# Exploring a minibinder for a tail protein

The target is the tail protein of Candidatus Aminicenantes bacterium ADurb.Bin147.

Target sequence: MGSIKDIITAIEVRLTALGFIISDEVFDFDSEPTSKIDNAYRIETRMIENTGQMFNLVNTVDEVTIYIAYKAGRNRRTVWKSALDDRETIEVDLINAAGISGLSSDPLLTMDQEASQTKELTNYIISRLVFAVDYVRDVSPS

Starting binder: QRRRRRLTAEEREWLRELIRENGLDRLLTEEEVEQLINFLASFNGPPKFKRRIRRFIREFRPTAEEIAAERRAAQ

Predicted structure:
């Protein structure tokens, strides 16, 4: 195993269990969803660095970013507070999830608190949750 | 934000003992043991550090073919 794909899949299982719905639409702090979605998320990943290698095993850090869109209506303050609560709930859930830490790549998630922000736009409140994911890749030839 | 630090001499000796307890010093050269220690040191992060190392060492079972391939690549 040992792929970022398996880690992302396990994160999606946790987000679904917490009541969020995966979105096919790209949105971020600069671009609101154009469809009528709510409690919806999308995930981006990028590799940041390799921190060590032994034979074909590479200790790796990826940045995993979760964007969550909350439909904001007349109750913006309540939605804003819920979005802030969700950040902590998701952090605690993901860093303690056996379905993530038990993967063969041995992933360890750490939230980047400074990079994780919540922003109010015109029709949505959007959270950006940023995690550093340490894991072991097997880079053997297939 | 995560922090990386260099291991103390005591921590490095603990890693050597763990490697010996798992028989890896009989499979690997002295240089490969140092590589493994440095690789394990790259796990140096939040409070789960020792648990991750023990789990990895228990499961790290390179085959003779894998070892030979790495030694050819190092030439």
């Amino acid at each position: 195993m040992g792929s970022i794909k398996d880690i992302i899949t396990a994160i999606e299982v946790r987000l679904t269990a917490l009541g969020f719905i995966i979105s096919d639409e790209v949105f971020d702090f600069d671009s609101e969803p154009t469809s009528k979605i709510d409690n919806a998320y999308r995930i981006e990943t990028r590799m940041i660095e390799n921190t060590g290698q032994m034979f074909n095993l590479v200790n790796t850090v990826d940045e995993v970013t979760i964007y969550i869109a909350y439909k904001a209506g007349r109750n913006r303050r309540t939605v804003w507070k819920s979005a802030l609560d969700d950040r902590e709930t998701i952090e605690v859930d993901l860093i303690n999830a056996a379905g993530i830490s038990g993967l063969s790549s041995d992933p360890l998630l750490t939230m980047d608190q400074e990079a994780s922000q919540t922003k109010e736009l015109t029709n949505y409140i959007i959270s950006r949750l940023v995690f550093a994911v340490d894991y072991v890749r097997d880079v053997s030839p297939s | 934000q995560r922090r990386r630090r260099r291991l103390t001499a005591e921590e490095r000796e603990w890693l050597r003992e763990l490697i010996r307890e798992n028989g890896l010093d009989r499979l690997l050269t002295e240089e490969e043991v140092e590589q493994l220690i440095n690789f394990l040191a790259s796990f140096n992060g939040p409070p789960k550090f020792k648990r991750r190392i023990r789990r990895f060492i228990r499961e790290f079972r390179p085959t003779a073919e894998e070892i030979a391939a790495e030694r050819r690549a190092a030439q």

All structures and outcomes here come from comparing computed models, not from measurements.

## R4→K and F39→H

The starting binder is the first template, meaning the best design so far. Its loop residue R4 touches target T51, while F39 in helix 2 lies against target G52, Q53, M54, L57, V58, N59 and V136. Does predicted binding get worse or better with R4→K and F39→H?

Much worse, and no reliable bound arrangement emerges. Polar histidine may suit this partly hydrophobic patch poorly, though the two replacements cannot be separated.

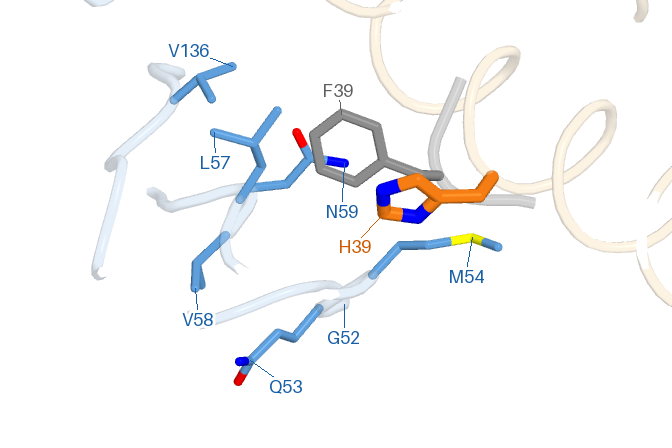
F39→H, with the old side chain gray, the new one orange, and target residues including M54, L57 and V136 blue. Here and below, any dashes link polar atoms that lie close in one sampled model; only those that persist from model to model count as bonds in the text.

## F43→S

Binder loop residue F43 rests on target N59 and V136. Is binding expected to be stronger or weaker with F43→S?

Far weaker. The candidate cannot be placed on the target with confidence. As the only replacement, it suggests that small, polar serine cannot supply the ring's nonpolar surface.

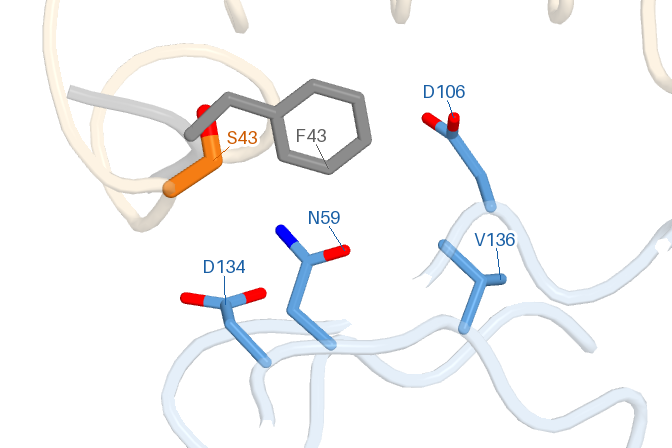
F43→S beside target N59, D106, D134 and V136.

## R4→L and F39→Q

Binder R4 meets target T51, and F39 covers the patch around target M54 and L57. Which way does predicted binding move with R4→L and F39→Q?

Sharply downward, leaving the docking uncertain. Flexible, polar glutamine probably makes a poor substitute for a flat hydrophobic ring, although R4→L may contribute.

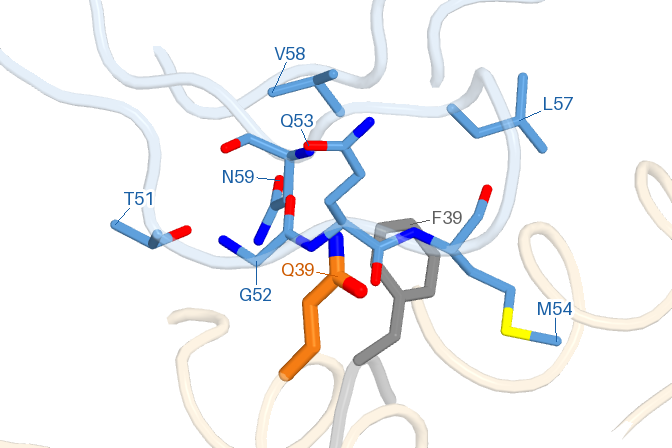
F39→Q, with the candidate overlaid on the template's pose, near target residues including M54, L57 and N59.

## F39→W and E70→D

Binder F39 occupies that same patch, and E70 in helix 3 touches target F55. Do F39→W and E70→D make modelled binding worse or better?

Worse, with no dependable picture of the complex. Tryptophan stays aromatic but may be too bulky, and the shorter aspartate might not reach target F55.

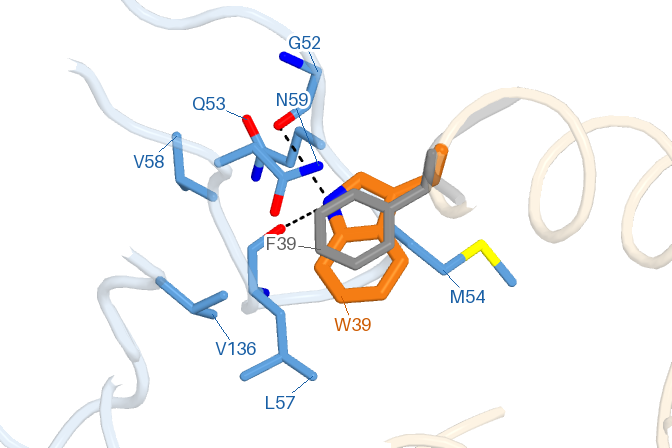
F39→W among target G52, Q53, M54, L57, V58, N59 and V136.

## L28→V and L36→Q

Binder L28, in a loop, contacts target F55, and L36 in helix 2 contacts target M54. Which word fits predicted binding with L28→V and L36→Q: stronger or weaker?

Weaker, by a wide margin, and the binder's placement is unresolved. Shortening one leucine and making the other polar plausibly spoils the cover over these hydrophobic target residues.

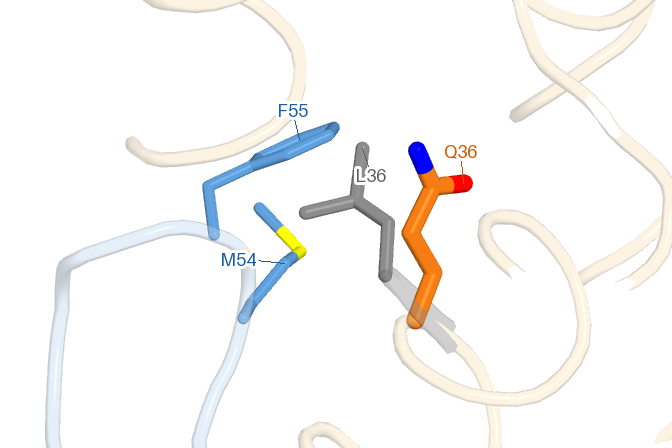
L36→Q next to target M54 and F55.

## E32→Q

Binder E32 in helix 2 leans on target F55. In which direction, if any, does E32→Q send computed binding?

Strongly upward, and this candidate becomes the template. Q32 only grazes target F55. Binder S42 gains a backbone hydrogen bond to target T51, and binder R52 reaches target N59 and D134, while a few other contacts disappear. Removing a charge beside a hydrophobic ring may help, but the contacts do not clearly explain so large a gain.

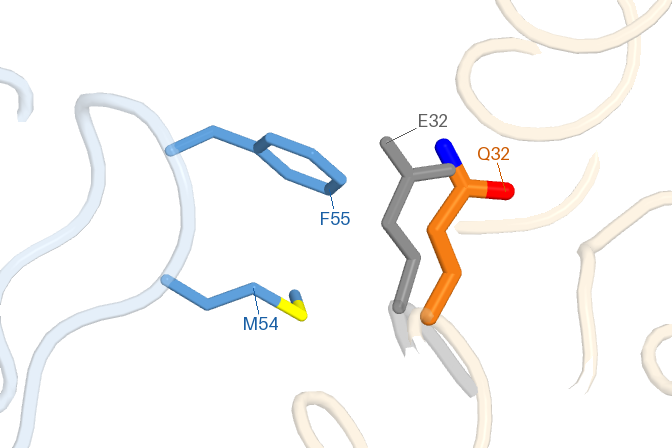
E32→Q beside target M54 and F55.

## S42→H and R55→N

Binder S42 in helix 2 makes backbone hydrogen bonds to target T51 and N59. R55 in helix 3 bonds to the backbone of target S101 and L103 and forms a salt bridge with target D106. Is binding predicted to get worse or better with S42→H and R55→N?

Much worse. H42 still engages target T51 but loses N59, and N55 offers just a hydrogen bond to target D106. Binder F43 also leaves target N59. Either replacement could be responsible.

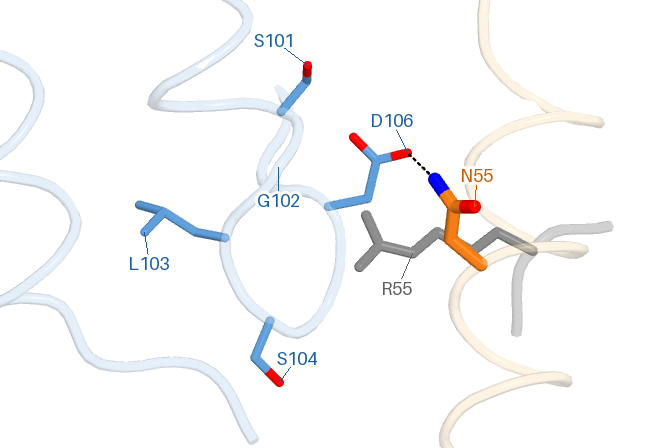
R55→N near target S101, G102, L103, S104 and D106.

## R2→N and R52→Y

Binder loop residue R2 forms a salt bridge with target D134. R52 in helix 3 forms one with target D106 and also contacts target N59, L108 and D134. Should we expect stronger or weaker binding from R2→N and R52→Y?

Far weaker, in the prediction. The binder shifts, N2 has no lasting partner, and Y52 lies against target L57, D106 and V136, hydrogen bonding to D106. Losing positive charges opposite the target's aspartates is a plausible cause.

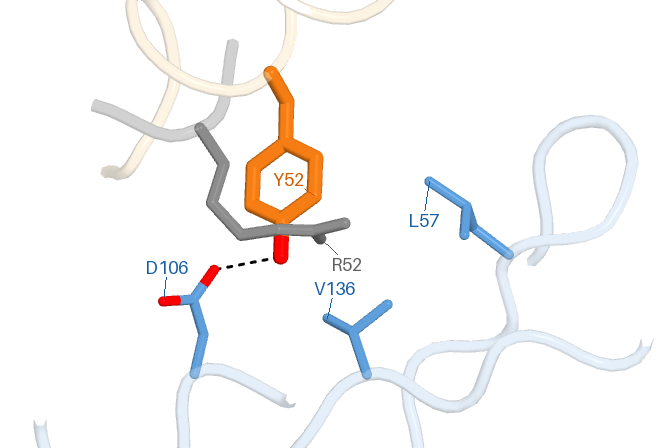
R52→Y, with the old binder overlaid on the new pose, near target L57, D106 and V136.

## P46→G and R55→N

Binder loop residue P46 sits against target L108 and D134, while R55 engages target S101, L103 and D106. Where does predicted binding go with P46→G and R55→N?

Upward, so both replacements enter the template. G46 makes no persistent contact, and N55 hydrogen bonds to target D106. Binder S42, N44 and K48 gain contacts with target N59, L108 and I95, respectively, although binder R52 loses its salt bridge. Glycine may let the loop settle differently, but its effect is not isolated.

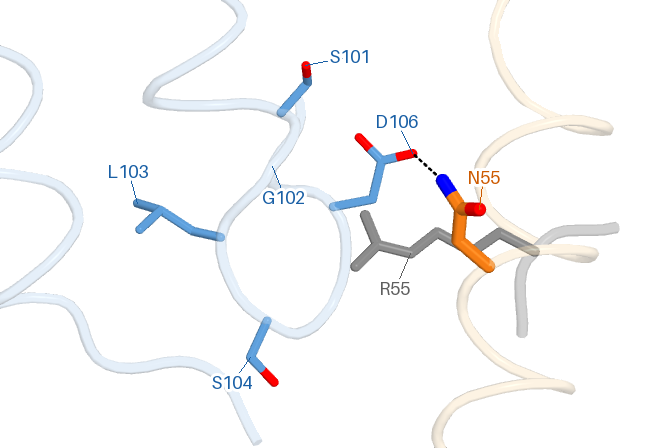
R55→N alongside target S101, G102, L103, S104 and D106.

## F43→T and R51→H

Binder F43 touches target N59 and V136, and R51 in helix 3 forms a salt bridge with target D106. Is modelled binding worse or better after F43→T and R51→H?

Much worse, and no convincing complex forms. Threonine lacks the ring and histidine is mostly uncharged, so both packing and charge pairing may suffer.

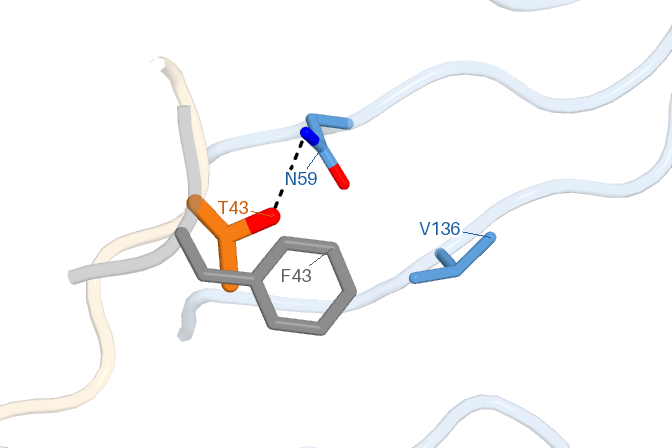
F43→T beside target N59 and V136.

## F43→H and F60→W

Binder F43 rests on target N59 and V136, and F60 in helix 3 on target M54, F55 and L57. Stronger or weaker: what is the binding prediction for F43→H and F60→W?

Far weaker, with no trustworthy placement. Both positions keep a ring, which suggests that polarity or size matters at one or both.

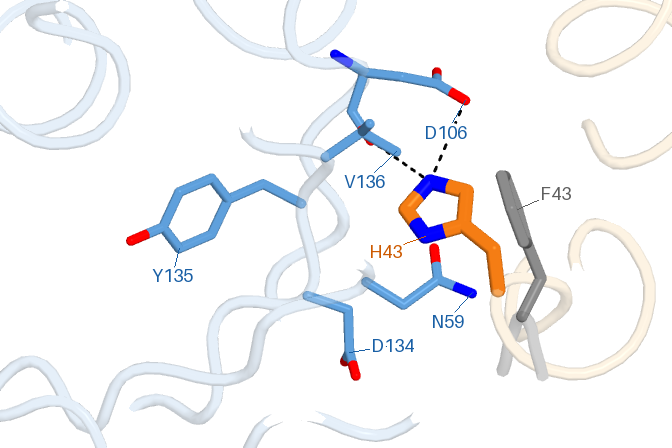
F43→H near target N59, D106, D134, Y135 and V136.

## S42→H

Binder S42 makes backbone hydrogen bonds to target T51 and N59, and its side chain also bonds to N59. Which direction does computed binding take with S42→H alone?

Steeply downward, and the candidate finds no well-defined position. This spot seems to need serine's small size or its hydroxyl, which may also explain the earlier result for S42→H with R55→N.

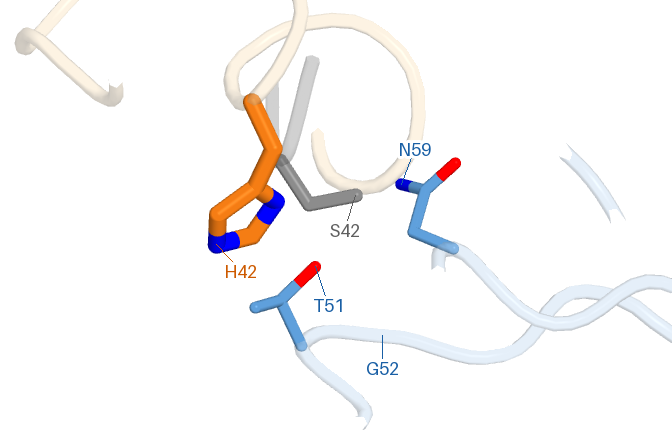
S42→H beside target T51, G52 and N59.

## F43→D and R51→K

Binder F43 covers target N59 and V136, while R51 pairs with target D106. Does expected binding get worse or better with F43→D and R51→K?

Much worse, and the model is too uncertain to show contacts. Lysine keeps the positive charge, so suspicion falls on aspartate, which removes the ring and brings negative charge near target D134.

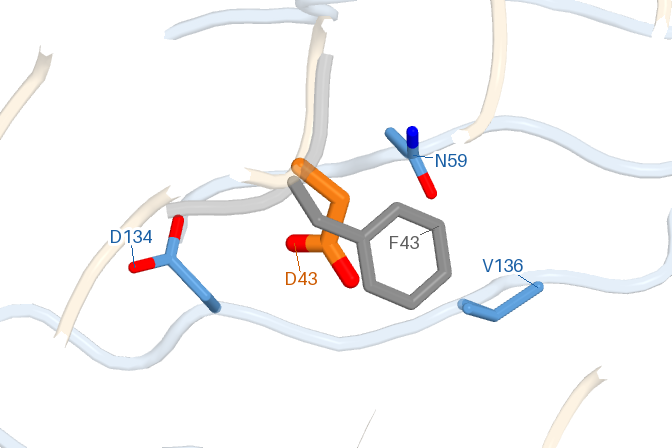
F43→D near target N59, D134 and V136.

## N44→P and T63→I

Binder loop residue N44 touches target L108, while T63 in helix 3 has no regular partner on the target. Is predicted binding stronger or weaker with N44→P and T63→I?

Stronger, and both join the template. P44 lies against target L108 and D134, and I63 reaches target L57, though binder E59 loses a hydrogen bond to target S104. Proline may steady the loop and isoleucine may extend the hydrophobic contact, but their shares are unknown.

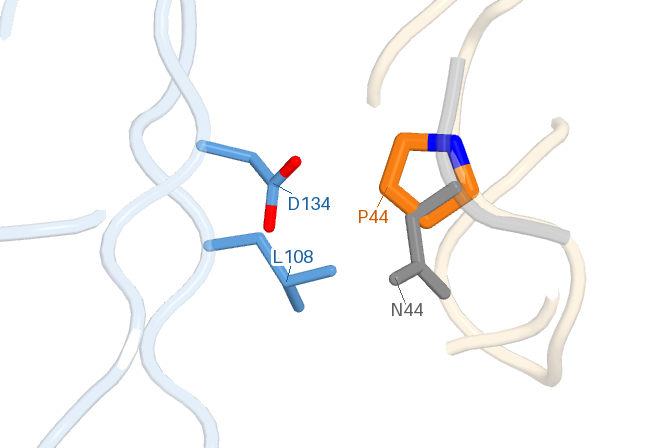
N44→P beside target L108 and D134.

## F39→L and E59→S

Binder F39 still spans the patch around target M54, L57 and V136. E59 in helix 3 touches target S104 and bonds to the backbone of target S105. Which way do F39→L and E59→S move modelled binding?

Far downward, with no secure docking. Leucine is hydrophobic but may lack the breadth of the ring, and losing E59's reach could also matter.

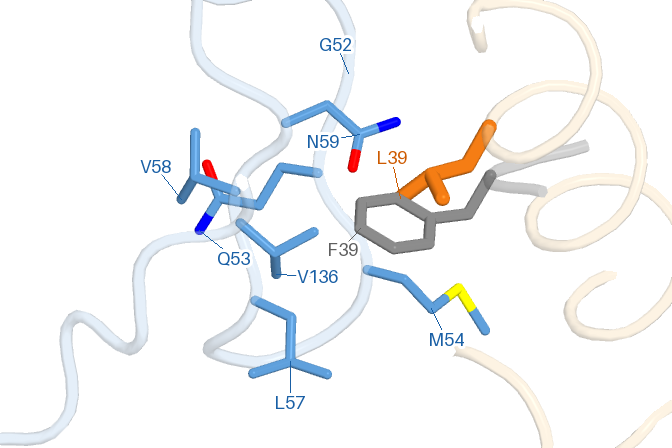
F39→L among target G52, Q53, M54, L57, V58, N59 and V136.

## R4→Y and R52→E

Binder R4 now has no stable contact. R52 bonds to the backbone of target S105, D106 and D134 and rests on target D106 and L108. Is binding predicted to be worse or better with R4→Y and R52→E?

Much worse. Y4 remains unengaged, E52 puts a negative charge close to target D106, and binder R51 loses its salt bridge there. Repulsion is the likely reason.

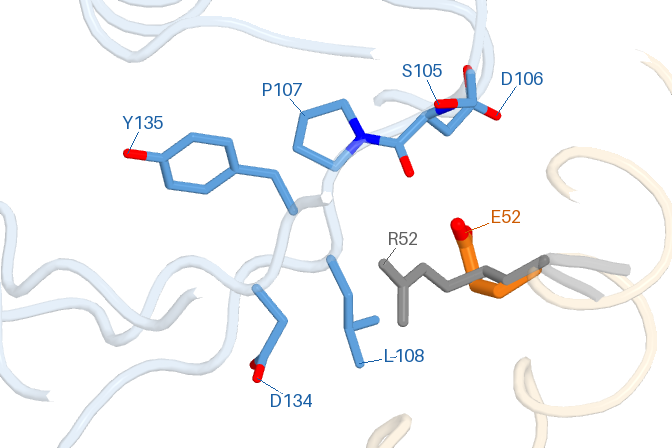
R52→E near target S105, D106, P107, L108, D134 and Y135.

## What does this target want from a binder?

The best design carries E32→Q, N44→P, P46→G, R55→N and T63→I. It is predicted to bind far better than the starting binder, with a confidently modelled interface.

Final sequence: QRRRRRLTAEEREWLRELIRENGLDRLLTEEQVEQLINFLASFPGGPKFKRRIRNFIREFRPIAEEIAAERRAAQ

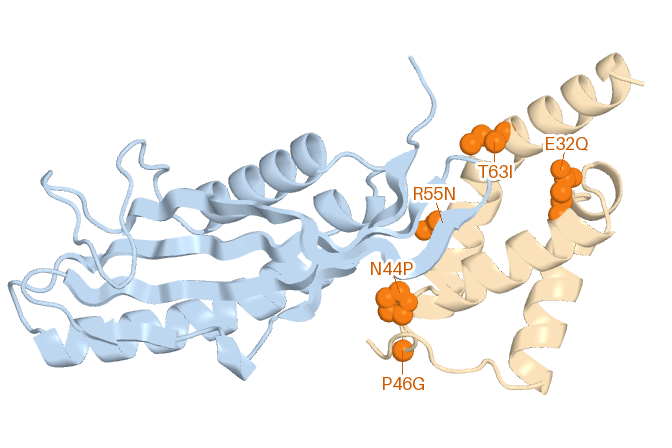
The final complex, with the target pale blue, the binder pale orange, and side chains that differ from the start as orange spheres.

The predictions favor phenylalanine at binder positions 39 and 43, over the target surface around N59 and V136, with a small hydrogen-bonding serine at 42. Single replacements support this for F43 and S42. Every candidate lacking F39 also fares worse, though each carries a second replacement.

Around target M54, F55 and L57, the favored design places hydrophobic binder residues L36, F56, F60, I63 and I67, with neutral glutamine preferred to glutamate at 32. Near target D106, it keeps positive R51 and R52, while neutral asparagine can serve at binder position 55. Proline at 44 and glycine at 46 appear to suit the binder's loop, each as part of a paired change.

The models argue against exchanging the central phenylalanines, even for other rings, against putting bulky histidine at 42, and against facing target D106 with a negative charge.